Our target is a bacterial heme-binding protein, or possibly one domain of it, with this sequence: MQVKKKLLTLLAGAAVSLSTSVFAQTLTYGAPITLDAAKKIAAAAATEAKKQNLTVVISIVDSSGTLTYLEKIDGTQLASVDVAIGKARTANNFKRPTKVFEDGVAGGRYVLLSLPEGTLLIEGGSPIVVDNKIIGAIGVSGATSQQDGQIAEAGLASLKKTK

The site is a patch of helices and loops, and facing it is an 81-residue minibinder that starts as: SEEEEDLEELEKLLKELKELVKEKFPENKEFAELIEKLKKFPKDKKVKAKIYIALQMKRQGYKKYAIEWAINDLKGYVEQQ

Modelled complex:
């Protein structure tokens, strides 16, 4: 009875994880995000940060991982410059939100701790996806990582308004 | 039991985090106080993940300010609980 329950739980957990990983890995890289598009996404993220009374750094890299746009809201801690960039590059280079890595470690997937230096394993980075292609990524740092993630998602939500 | 395993895992992590804080941030009273507060969260998987990640960053030679950011992120998470 116990062995069968543990086996079913492991299979259900594995199935969910595999589905998430396969979807993220099937996205291809598109043309690099333009500066104008990056500015619009960052403005939406900055509006959300101001709404929450938070100071952050907002960074956007293109699909090659090249920094395309960066803004540091006045008063944000200096460490958040490199951290926001690292979150954006991690999300772009691994084709998935950085929260996926944090949740993986929380779920016991400790092999993630062996990813290369510069990989940010904490929430606040998300791919920018247009027409099922990754054109870059946004990274946010300066508040709690959960708040950083909310700010990044508010930036990405601006893409849905243009569609 | 899962409860004993959770507590043992957290105690191991906190011992390592305490050594990190003593080595890199010896004058930071807020980080020392955080370690005592973290003892209250043996079942919180996100607390343990954030500690694992901070320790991994130190082990791989990340700059002091990046490790400090990771510990401050952990502090902010705990303060919301």
């Amino acid at each position: 009875m116990q062995v069968k329950k543990k086996l079913l739980t492991l299979l259900a957990g594995a199935a969910v994880s595999l589905s998430t990983s396969v979807f993220a890995q099937t996205l291809t890289y598109g043309a690099p995000i333009t500066l104008d598009a990056a500015k619009k996404i960052a403005a939406a993220a900055a509006t959300e940060a101001k709404k929450q009374n938070l100071t952050v750094v907002i960074s956007i890299v293109d699909s090659s991982g090249t920094l395309t746009y960066l803004e540091k809201i006045d008063g944000t801690q200096l460490a958040s410059v490199d951290v926001a960039i690292g979150k954006a590059r991690t999300a772009n280079n691994f084709k998935r939100p950085t929260k996926v890595f944090e949740d993986g470690v929380a779920g016991g997937r400790y092999v993630l701790l062996s990813l290369p230096e510069g990989t940010l394993l904490i929430e606040g980075g998300s791919p920018i996806v247009v027409d099922n292609k990754i054109i870059g990524a946004i990274g946010v740092s300066g508040a709690t990582s959960q708040q950083d993630g909310q700010i990044a998602e508010a930036g990405l939500a601006s893409l849905k308004k243009t569609k | 039991s899962e409860e004993e395993e959770d507590l043992e895992e957290l105690e191991k992590l906190l011992k390592e985090l305490k050594e990190l804080v003593k080595e890199k941030f010896p004058e930071n009273k807020e980080f020392a106080e955080l370690i005592e507060k973290l003892k209250k969260f043996p079942k919180d998987k996100k607390v343990k993940a954030k500690i694992y990640i901070a320790l991994q960053m130190k082990r791989q030679g990340y700059k002091k300010y990046a490790i400090e950011w990771a510990i401050n992120d952990l502090k902010g998470y705990v303060e919301q609980q």

On the target, V105, Y110, L113, L121 and I122 offer nonpolar surface, a loop runs from L115 through T119, and D82, E102 and S145 add polar groups. The binder meets them mainly with its third and fourth helices. All structures and outcomes here are computed, and none has been checked by experiment. We compare each variant with the parent, the best design so far, and mutations are always in the binder.

We begin with Y62N, which leaves predicted binding about the same. In the loop between those two helices, Y62 hydrogen bonds to the backbone of target G118 and T119. Asparagine gives this up and only grazes target E117, while binder D73 gains contact with target I122. The tyrosine's bonds seem dispensable, and we keep the parent.

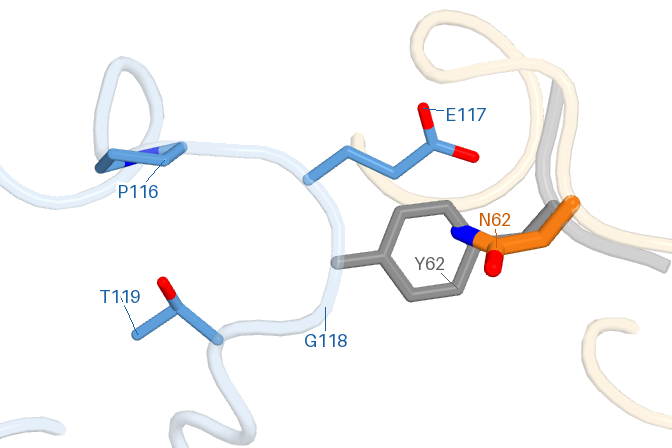
Y62N, with the old side chain in gray, the new one in orange, and target P116, E117, G118 and T119 in blue. Dashes in these pictures mark polar contacts in a single prediction; the description keeps to bonds found in a majority of the models.

I53M, in helix 3, is predicted to weaken binding greatly. Isoleucine rests against target L121 and I122, but with methionine the binder cannot be placed reliably. Both are hydrophobic, so the short, branched shape probably matters.

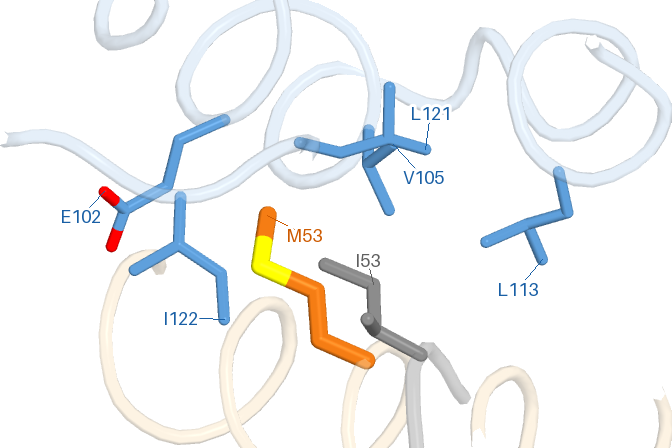
I53M among target V105, L113, L121 and I122.

Next, G61A with D73E is inferior by the score. Loop position 61 makes no steady contact either way. In helix 4, D73 hydrogen bonds to target S145, whereas glutamate loses that hold and still lies near the like charge of target E102. The binder also shifts, trading contacts elsewhere, and we cannot assign the loss to either mutation alone.

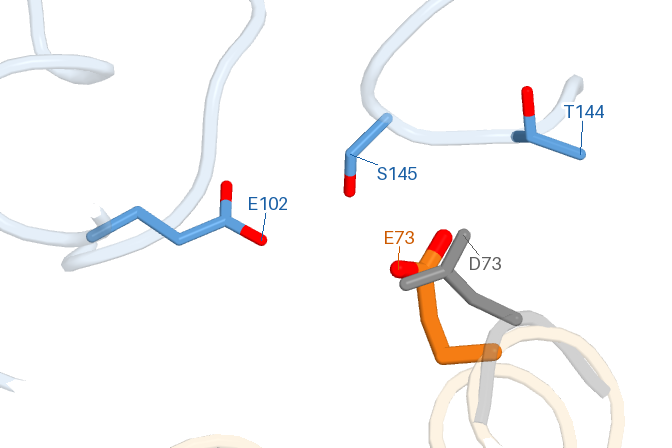
D73E near target E102, T144 and S145, with the old binder laid onto the new pose.

Y52R is predicted to strengthen binding, and this variant becomes the parent. The tyrosine in helix 3 lies against target Y110 and L113, and arginine keeps both while also reaching target V105. No salt bridge appears, so the gain plausibly comes from a long, flexible side chain covering more nonpolar surface.

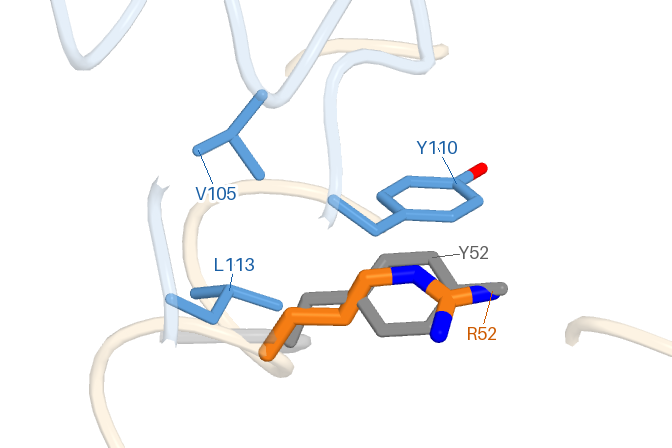
Y52R beside target V105, Y110 and L113.

With Y62G and D73P together, predicted binding is much weaker. Both positions lose their hold, including hydrogen bonds to target G118 and S145, and binder W69 lets go of target K87 and S141. Proline may distort helix 4 and glycine may loosen the loop, but this variant cannot separate those effects.

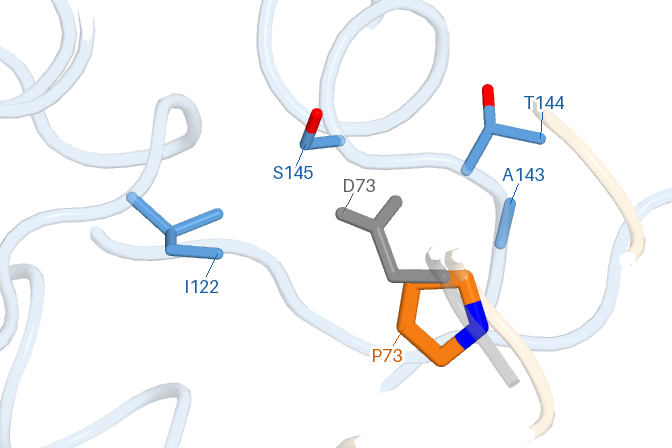
D73P with target I122, A143, T144 and S145.

Another pair, Y62I with W69E, is about level with the parent by the score, and is not carried forward. I62 loses the bond to target G118. In helix 4, W69 leans on target V83, K87 and I122, while glutamate keeps V83 and hydrogen bonds to target S80, S141 and G142. Polar contacts may be compensating for lost packing.

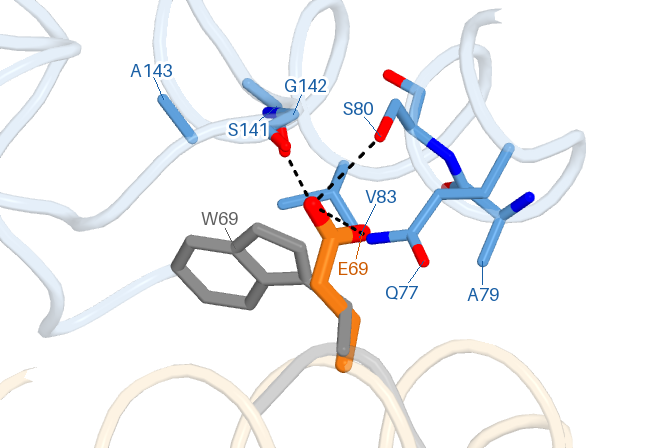
W69E among target S80, V83, S141 and G142.

Q60Y with Y62H makes little difference to predicted binding, so the parent stands. Q60, in helix 3, hydrogen bonds to the backbone of target L115. Tyrosine extends this to target L113 and S114 and rests on E117, while H62 merely brushes target G118. A gain and a loss could be cancelling, or neither may matter much.

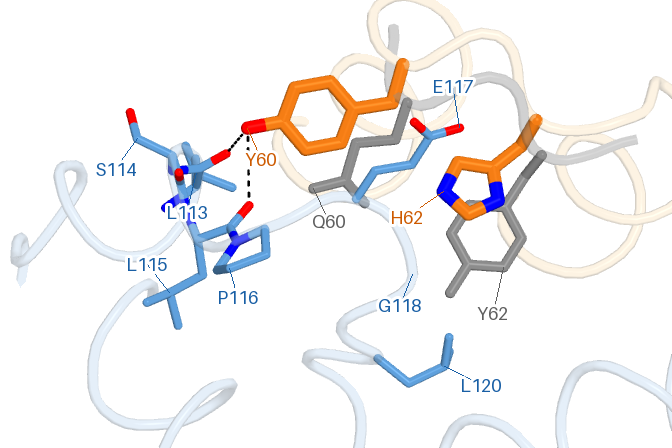
Q60Y and Y62H along the target stretch from L113 to G118.

The G76Q variant is expected to bind about as well as the parent, which we retain. Glycine in helix 4 scarcely reaches target T144, and glutamine settles against it. An added contact, then, need not improve a design.

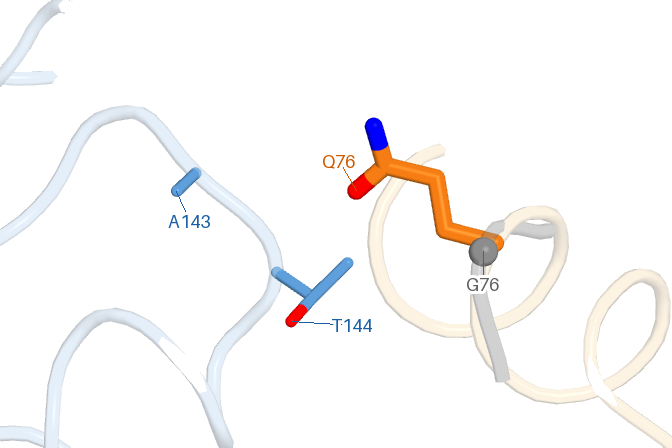
G76Q next to target A143 and T144.

I53W is far inferior by the score. The fit of isoleucine against target L121 and I122 gives way to a complex with no trustworthy arrangement. Taken with methionine, this suggests a snug space that accepts neither a longer chain nor a bulky ring.

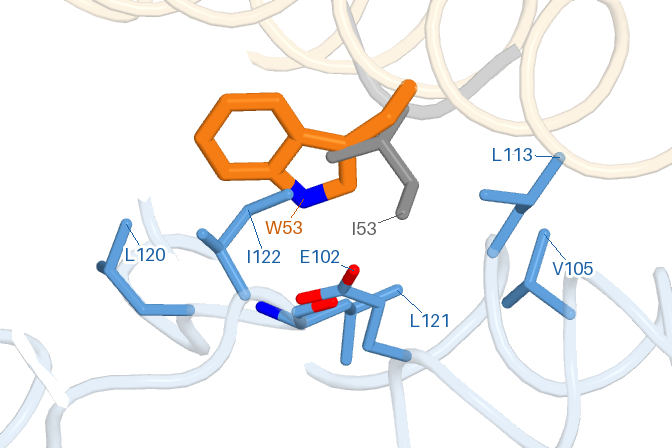
I53W surrounded by target V105, L113, L121 and I122.

Now take Q56R, also in helix 3: predicted binding is much stronger, and we have a new parent. Glutamine simply rests on target L113. Arginine packs against both L113 and L121 and hydrogen bonds to the target backbone at L113, L115, P116 and T119. Its guanidinium group is rich in donors, which likely suits a loop presenting carbonyl oxygens. Elsewhere, binder Q60 gains contact with target E117, and binder D73 with target I122.

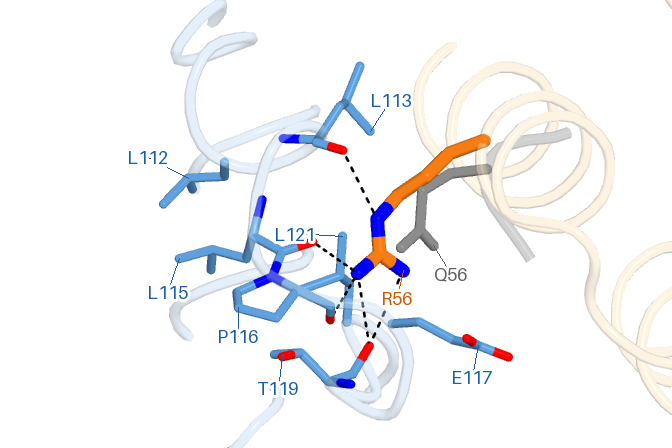
Q56R with target L113, L115, P116, T119 and L121.

Y65R brings no clear change in predicted binding, and tyrosine stays. From helix 4, Y65 sits on target A79 and hydrogen bonds to target D82. Arginine keeps only the A79 contact, forming no salt bridge despite the nearby acid.

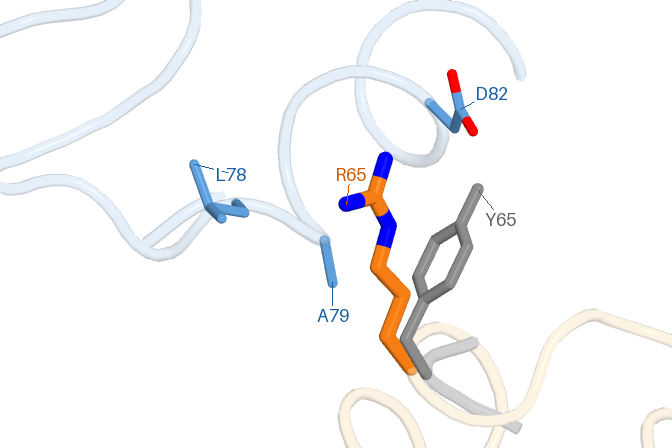
Y65R beside target L78, A79 and D82.

The R56D variant is expected to be a far weaker binder. Aspartate still touches target L113, but all of arginine's backbone hydrogen bonds vanish, and binder Q60 loses target L115 and E117. A short carboxylate has no hydrogen to donate to carbonyls, which supports our reading of arginine's role.

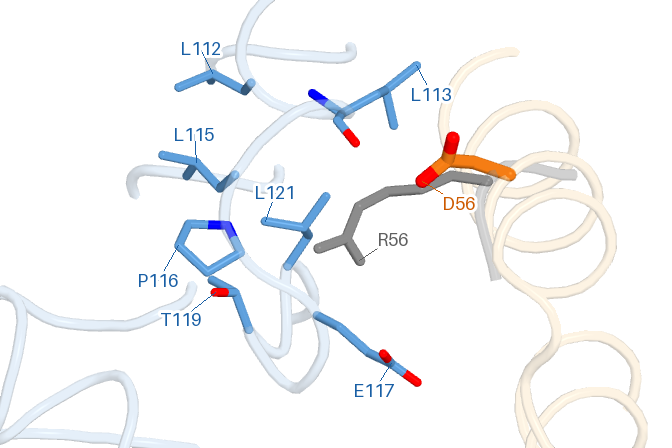
R56D facing target L113, L115, P116 and T119.

For K46T, predicted binding is essentially unchanged, and so is the parent. Lysine and threonine alike only skim target E102 and A106 from helix 3, so this position seems peripheral.

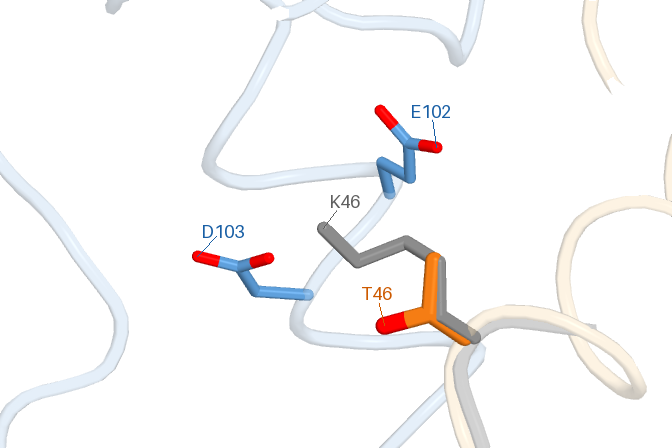
K46T near target E102 and D103.

G61Y is predicted to weaken binding sharply. Tyrosine presses on target E117, which glycine hardly reaches, and helix 4 picks up new contacts. However, binder Q60 and Y65 lose their hydrogen bonds to target L115 and D82, and binder Y62 comes off E117. Glycine may allow a loop shape that side chains disturb, an idea consistent with the earlier variant containing G61A.

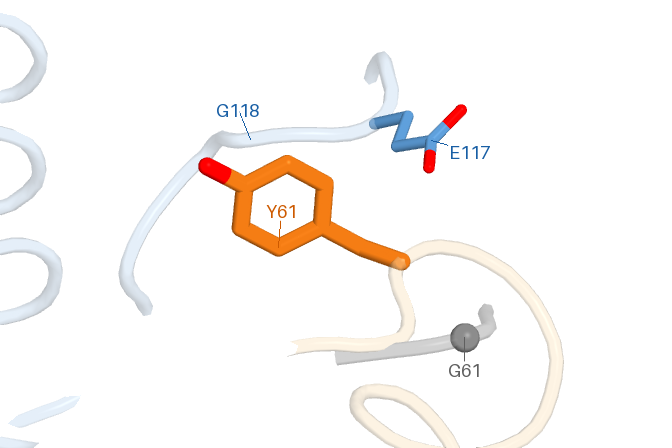
G61Y by target E117 and G118, with the old binder laid onto the new pose.

Y62W with A66L is superior by the score, and both mutations pass into the parent. Tryptophan gives up tyrosine's hydrogen bond to target G118 but spreads across target E117, G118, T119 and L120. In helix 4, where alanine has no steady contact, L66 lightly touches target D82 and V83, and binder Y65 now also packs against D82. Broader coverage of the loop is a plausible explanation, though neither mutation is tested alone.

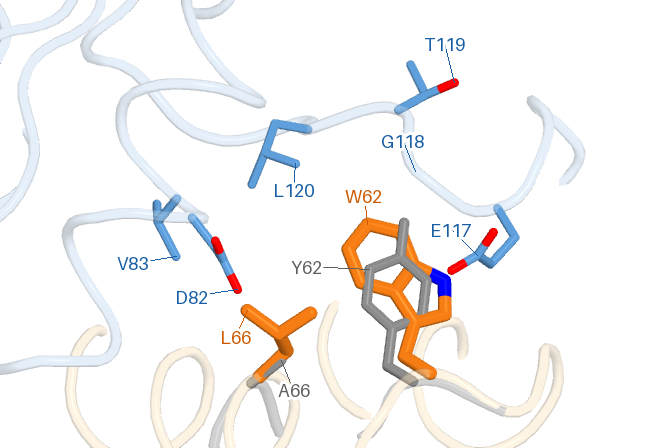
Y62W and A66L with target D82, V83 and E117 through L120.

After W69F, predicted binding holds about steady, and we keep tryptophan. W69 contacts target V83, K87, L120 and I122, whereas the smaller ring retains only V83, and binder D73 loses I122 as well. The contacts do not explain why this costs so little.

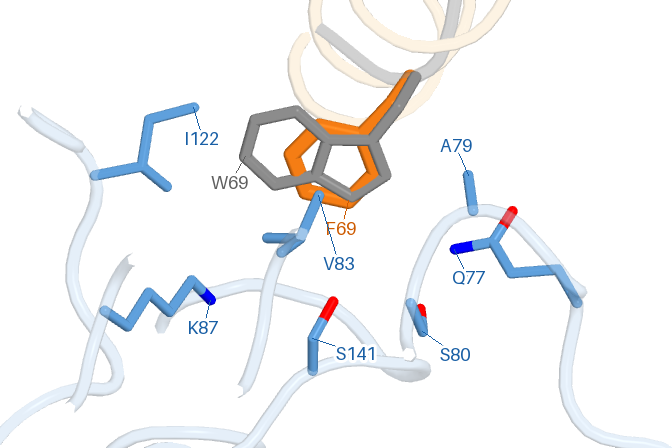
W69F among target V83, K87, I122 and S141.

R52K is roughly equal to the parent by the score and does not replace it. Lysine loses target V105, still lies on target Y110 and L113, and adds a hydrogen bond to Y110. Either long, basic side chain appears to serve here.

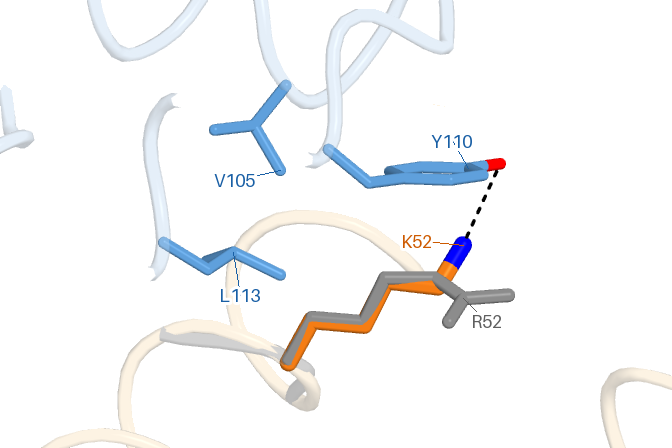
R52K against target V105, Y110 and L113.

The best design overall therefore carries Y52R, Q56R, Y62W and A66L. Its interface is modelled with confidence, and it is expected to be a much stronger binder than the start. Its sequence is: SEEEEDLEELEKLLKELKELVKEKFPENKEFAELIEKLKKFPKDKKVKAKIRIALRMKRQGWKKYLIEWAINDLKGYVEQQ

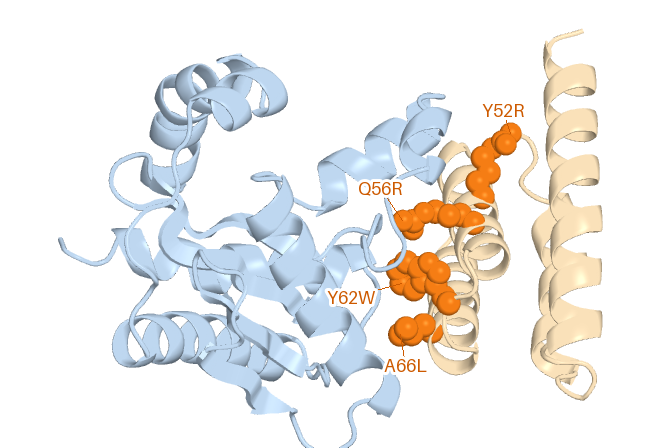
The whole final complex, with the target in pale blue, the binder in pale orange, and side chains that differ from the start as orange spheres.

So what does this target want from a binder? The predictions favor an interface centered on helix 3. Above all, they favor arginine at binder position 56, donating hydrogen bonds to the target backbone between L113 and T119, and isoleucine at 53, fitted against target L121 and I122. At 52 they prefer arginine or lysine to tyrosine, lying across target Y110 and L113. In the binder's loop they favor glycine at 61, and tryptophan at 62 in combination with leucine at 66 in the following helix.

Helix 4 covers the region of target A79, D82 and V83 with Y65 and W69, but those positions tolerate the substitutions tried, as do 46 and 76. Aspartate remains the safer choice at 73, although its replacements come only in pairs with other mutations. The predictions argue against a longer or bulkier residue at 53, an acid at 56, a large side chain at 61 and, more tentatively, proline within helix 4.